Engineer: The target is the FAD assembly factor SdhE from Pseudomonadota: MTALIAEEDISRIRWHCRRGMLELDMVLARFLEEHIDRLATPQWQEFERLVALEDQVLWQRITATAVTDSTVERLLRGCIVS

The starting design is a 65-residue minibinder: SPLIRALSRILAALERIIIRRARELARTSSRIRRRMLQRLIEILIRIYRRVARRLRREEREAAAQ

Modelled complex:
């Protein structure tokens, strides 16, 4: 099983994971560049909680189409390159 | 101070990301991927310095109160 999954599927999984993680890091960087001087304490605390999430979980939250009450999540979604 | 604690944890997260990308850069042979990683690392280091300056300012202000 593992060997048969290995070549094409591992390559695709590795590419997807690397792409998602790199894009997330770029979104976080853009968010901070744009908003660092305008965040209030509750938003900093919210951002800290969000970056403590695993990368895949955070990416799913900021790429989701569901409405969010989080100001920081909305701003992060705005930093995704379309 | 909740702000000081949040900023400290954000700096730690940035440091981990920078280290992770630097390790990936050392393993990556793709010219395009390497250029993207270098640019990202430069941006993250610049942000790290800005957050660190903000943290130091907040610490000074807290100590003055």
């Amino acid at each position: 099983m593992t060997a048969l999954i290995a070549e094409e599927d591992i390559s695709r999984i590795r590419w997807h994971c690397r792409r998602g993680m790199l894009e997330l890091d770029m979104v976080l960087a853009r968010f901070l560049e744009e908003h660092i001087d305008r965040l209030a304490t509750p938003q900093w605390q919210e951002f800290e909680r969000l970056v403590a999430l695993e990368d895949q979980v955070l990416w799913q939250r900021i790429t989701a189409t569901a409405v969010t009450d989080s100001t920081v999540e909305r701003l992060l979604r705005g930093c995704i390159v379309s | 101070s909740p702000l000081i604690r949040a900023l400290s944890r954000i700096l730690a997260a940035l440091e981990r990301i920078i280290i992770r990308r630097a390790r990936e850069l050392a393993r990556t042979s793709s010219r395009i991927r390497r250029r993207m990683l270098q640019r990202l690392i430069e941006i993250l280091i610049r942000i790290y310095r800005r957050v660190a300056r903000r943290l130091r300012r907040e610490e000074r202000e807290a100590a003055a109160q």

How does it sit?

Analyst: It lays two helices against the target. Helix 1 sets L3, A6, L7 and I10 around target W44, while its R9, R20 and R21 form salt bridges. Helix 2 runs along the target from L22 to D37. All structures and outcomes here are computed predictions, not laboratory measurements.

Engineer: What does the replacement R60E, in helix 2, do?

Analyst: It is far superior by the score and becomes the running best. Neither side chain holds a steady target contact. Binder A6 gains target E48 and binder L40 gains target L22, but nothing at position 60 itself explains the improvement.

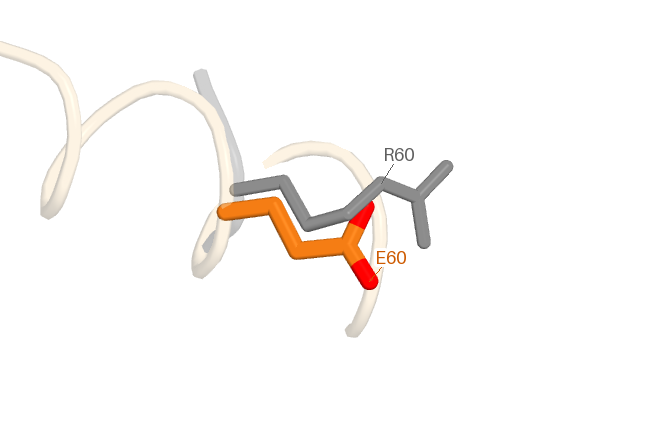
R60E is shown with the old side chain gray and the new orange; target residues, otherwise blue, are too distant to draw. These views use one predicted model apiece and draw its polar contacts as dashes; the text goes by what most predictions agree on, which may be fewer bonds.

Engineer: And I45V, on the same helix?

Analyst: That is predicted to be strongly deleterious. Neither residue engages the target, so contacts offer no explanation. The smaller valine may support the binder's own fold less well.

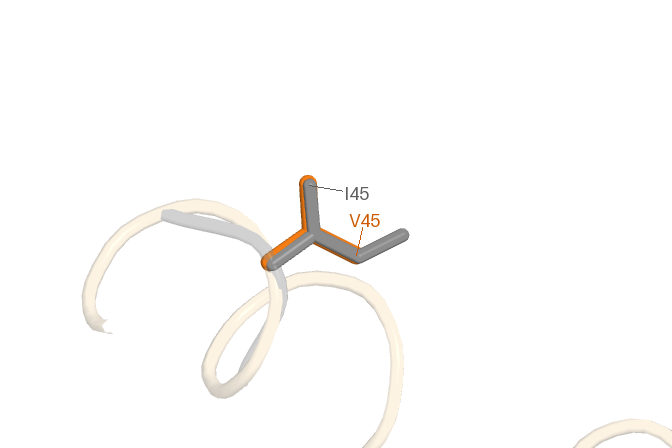
I45V is shown with no target residue near enough to draw.

Engineer: How does R50M fare in helix 2?

Analyst: By the score, it is far inferior. Methionine still rests against target I36 but loses arginine's salt bridge to target D37, suggesting that the charge matters beside this loop.

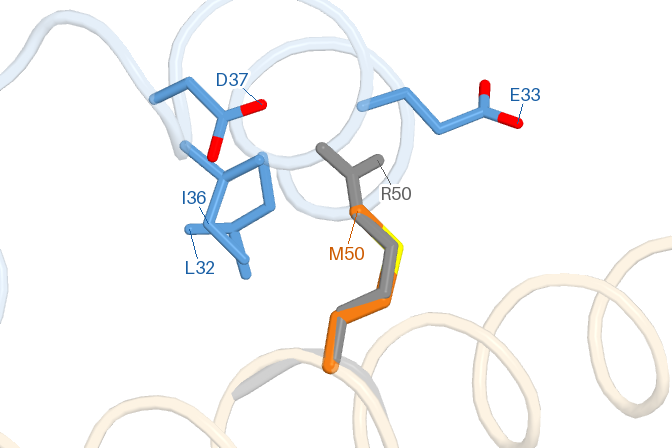
R50M appears with target L32, E33, I36 and D37.

Engineer: What about I10L in helix 1 together with L40K in helix 2?

Analyst: The pair is predicted to be highly deleterious. Binder I10 ordinarily meets target W44, F47 and E48, and binder L40 meets target L22, D25 and M26. The variant cannot be placed reliably. Altered branching or a charge among greasy side chains could be responsible.

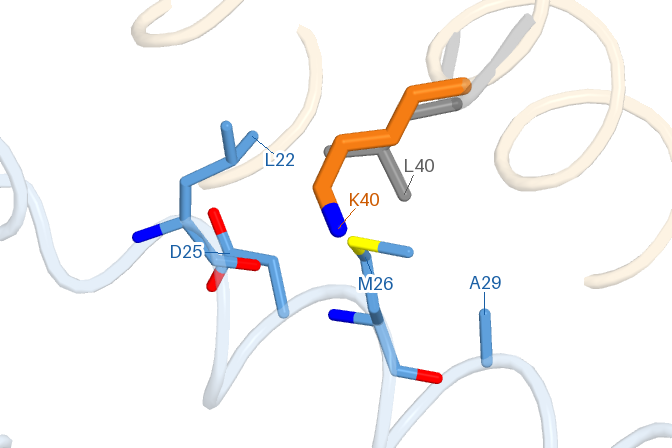
L40K appears with target L22, D25, M26 and A29.

Engineer: And L3N, early in helix 1?

Analyst: It scores as far inferior. Leucine covers target T41 and W44, whereas asparagine keeps only T41, adding a hydrogen bond there. Binder R54 picks up W44, but apparently this cannot make up for leucine's nonpolar contact with the ring.

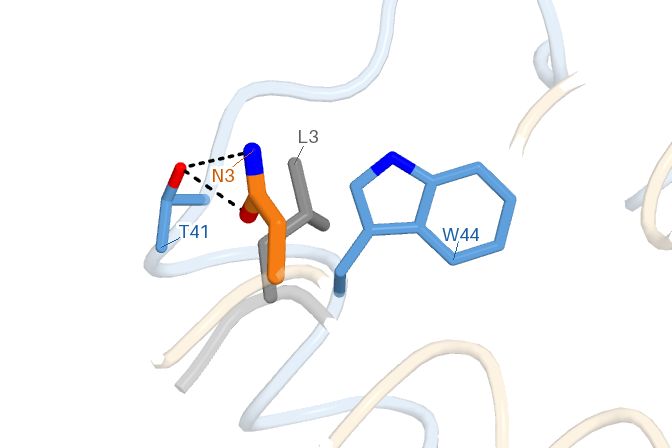
L3N is drawn beside target T41 and W44.

Engineer: What happens with R33F in helix 2?

Analyst: A strongly deleterious effect is predicted. Arginine only grazes target L22, yet phenylalanine leaves the binding arrangement uncertain. So slight a contact hardly explains the result.

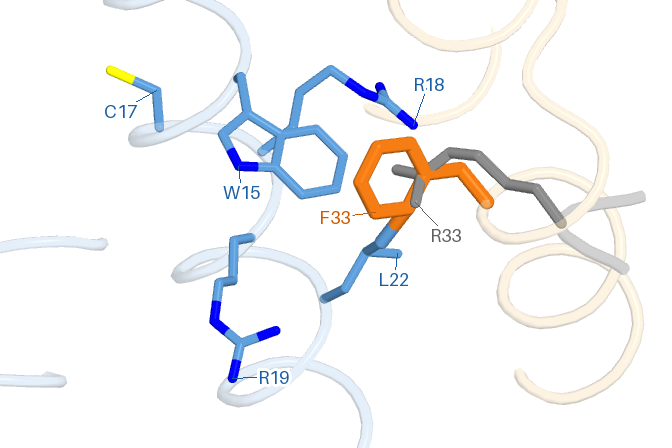
R33F appears with target W15, C17, R18, R19 and L22.

Engineer: And V51S, farther along that helix?

Analyst: This round's variant is far inferior by the score. Valine brushes target I36, and with serine no dependable placement emerges. Serine's polarity or weaker preference for helices may contribute.

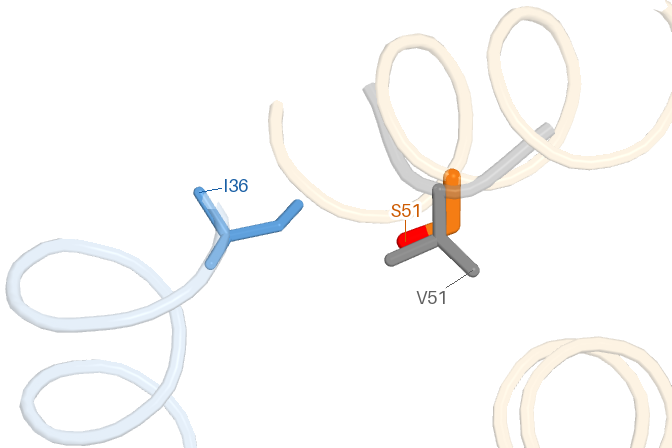
V51S is drawn beside target I36.

Engineer: How about I17L in helix 1?

Analyst: The prediction is strongly deleterious. Isoleucine lies against target D25, while the leucine variant has no trustworthy docking. The two are the same size, so shape may be what counts.

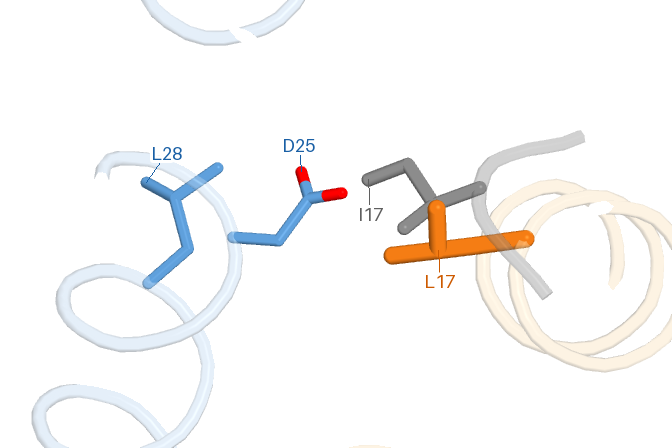
I17L appears with target D25 and L28.

Engineer: What comes of combining I10V and L40H?

Analyst: Together they are far inferior by the score. Valine keeps target F47 and E48 but loses W44. Histidine hydrogen-bonds to the backbone of target L22 but loses M26. The binder shifts, and its R9 gives up the salt bridge to target E48. Reduced hydrophobic packing is a plausible cause, though neither replacement can be blamed alone.

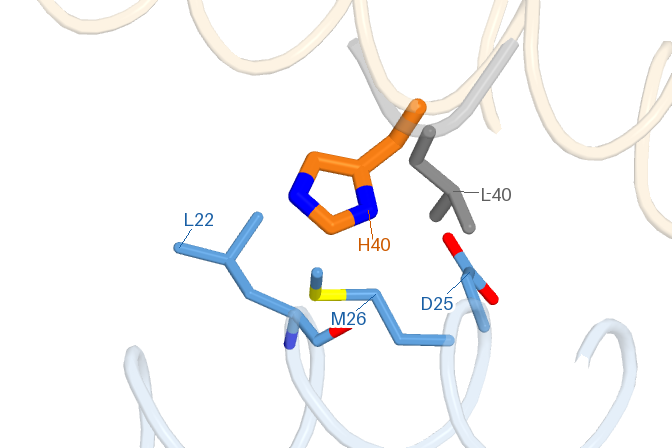
L40H is shown with target L22, D25 and M26.

Engineer: And L14H in helix 1?

Analyst: It is predicted to be highly deleterious. In the running best, this leucine rests on target L32; with histidine, the complex is uncertain. A polar ring probably suits that greasy spot poorly.

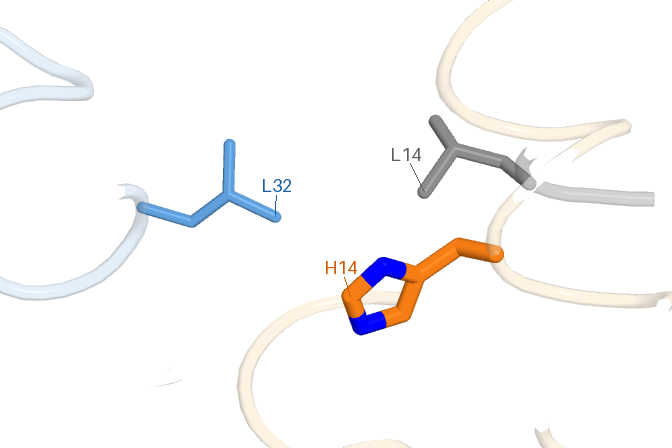
L14H is drawn beside target L32.

Engineer: What does I47E do in helix 2?

Analyst: It is predicted to be neutral, so isoleucine stays. Glutamate retains target L32 and E33 but drops A29. Binder L44 takes up A29 and binder A13 reaches target V51, which may compensate.

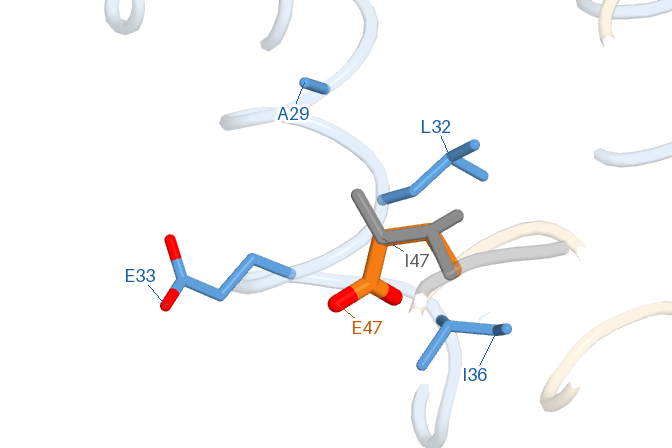
I47E appears with target A29, L32, E33 and I36.

Engineer: And L3W?

Analyst: The score rates it far inferior. Leucine's fit against target T41 and W44 gives way to an unresolved placement. Since asparagine also fares badly, the site seems to prefer a moderately sized nonpolar group.

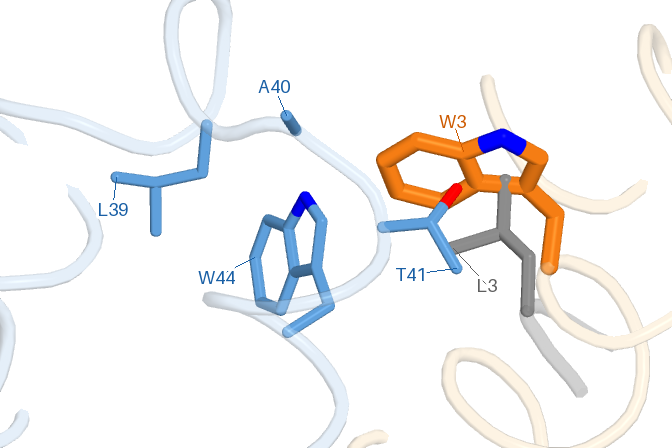
L3W is shown with target L39, A40, T41 and W44.

Engineer: How does a round with R21Y in helix 1 and V51I in helix 2 go?

Analyst: It is predicted to be strongly deleterious. Binder R21 ordinarily touches target L22 and pairs with D25, while binder V51 skims target I36. The variant has no reliable arrangement. Tyrosine cannot supply the salt bridge, but isoleucine's added bulk might matter too.

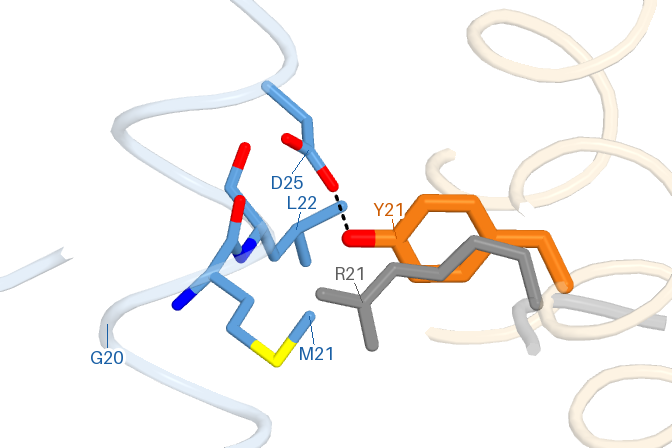
R21Y appears with target G20, M21, L22 and D25.

Engineer: What about I43Q in helix 2?

Analyst: It is superior by the score and joins R60E in the running best. Isoleucine scarcely reaches target A29 and E33, whereas glutamine settles against both, perhaps because a longer, polar side chain suits that acidic edge. Binder L44 and V51 gain packing on target A29 and I36 respectively, although binder L40 loses target L22.

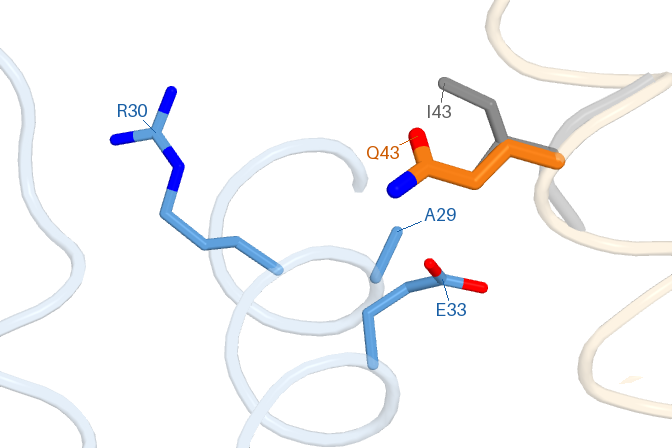
I43Q is drawn with target A29, R30 and E33.

Engineer: And R20M in helix 1?

Analyst: The score is about level, and the replacement is not kept. Salt bridges to target D25 and D55 give way to a faint touch on D25. Those bridges may add little, as often happens when water competes for the charges.

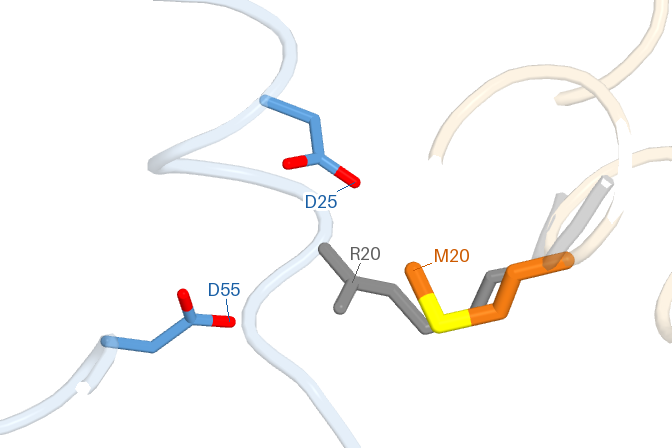
R20M appears with target D25 and D55.

Engineer: How does A6I fare on that helix?

Analyst: It is inferior by the score. Both residues meet target W44, Q45 and E48, but binder I10 now loses target E48 and binder L14 loses target L32. The extra bulk may prop the helix away.

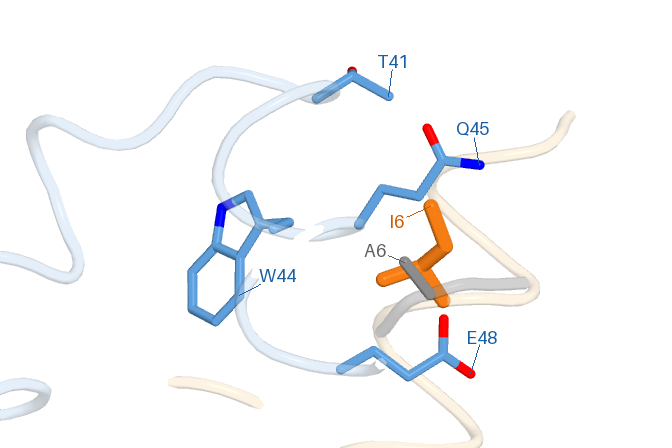
A6I is shown with target T41, W44, Q45 and E48.

Engineer: And L40F with R54K, both in helix 2?

Analyst: The pair is predicted to be beneficial and is carried forward. Leucine touches target D25 and M26; phenylalanine adds L22 and A29. Lysine lies against target W44, where arginine only skims I36, L39 and W44. Meanwhile, binder A6 loses target W44, and binder Q43 and L44 lose target A29. Fuller packing at the replaced positions may explain the gain, but neither earns the credit alone.

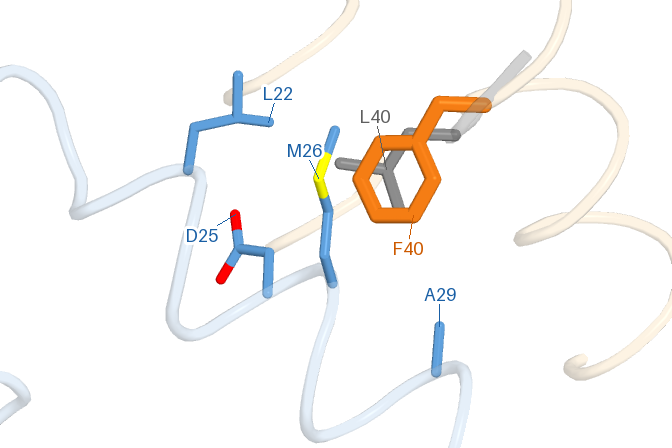
L40F appears with target L22, D25, M26 and A29.

Engineer: Which design is best overall?

Analyst: The one carrying R60E, I43Q, L40F and R54K. It is far superior to the start by the score, with a confidently predicted interface: SPLIRALSRILAALERIIIRRARELARTSSRIRRRMLQRFIEQLIRIYRRVARKLRREEEEAAAQ

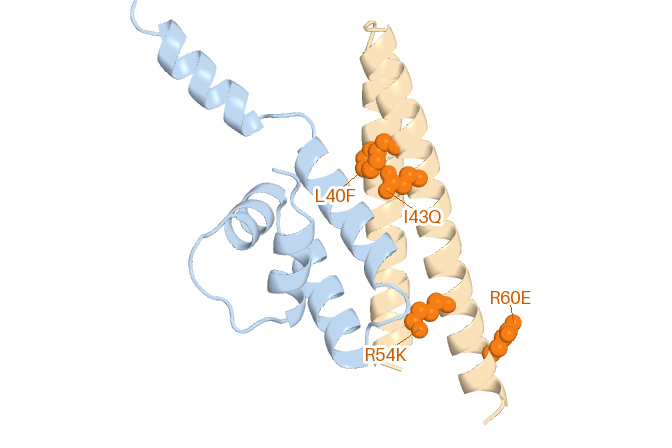
The whole complex shows the target pale blue, the binder pale orange and the side chains differing from the start as orange spheres.

Engineer: So what does this target want from a binder?

Analyst: The predictions favor closely fitted nonpolar side chains on helix 1: L3, L7 and I10 around target W44, L14 on target L32, I17 against target D25, and a small residue at position 6. On helix 2, they favor R50 pairing with target D37 and a polar Q43, which hydrogen-bonds to target E33 in the best design. Aromatic F40 across target L22 to A29 is favored together with K54 on target W44, and E60 is preferred for unclear reasons.

Binder R9 and R21 keep salt bridges to target E48 and D25, though neither is varied alone, while binder positions 20 and 47 each tolerate a very different residue. The predictions disfavor removing the charge at binder position 50, adding bulk at 3 or 6, and the polar replacements tried at 3, 14 and 51. They also caution against treating I45 or R33 as free to change merely because they make little contact with the target.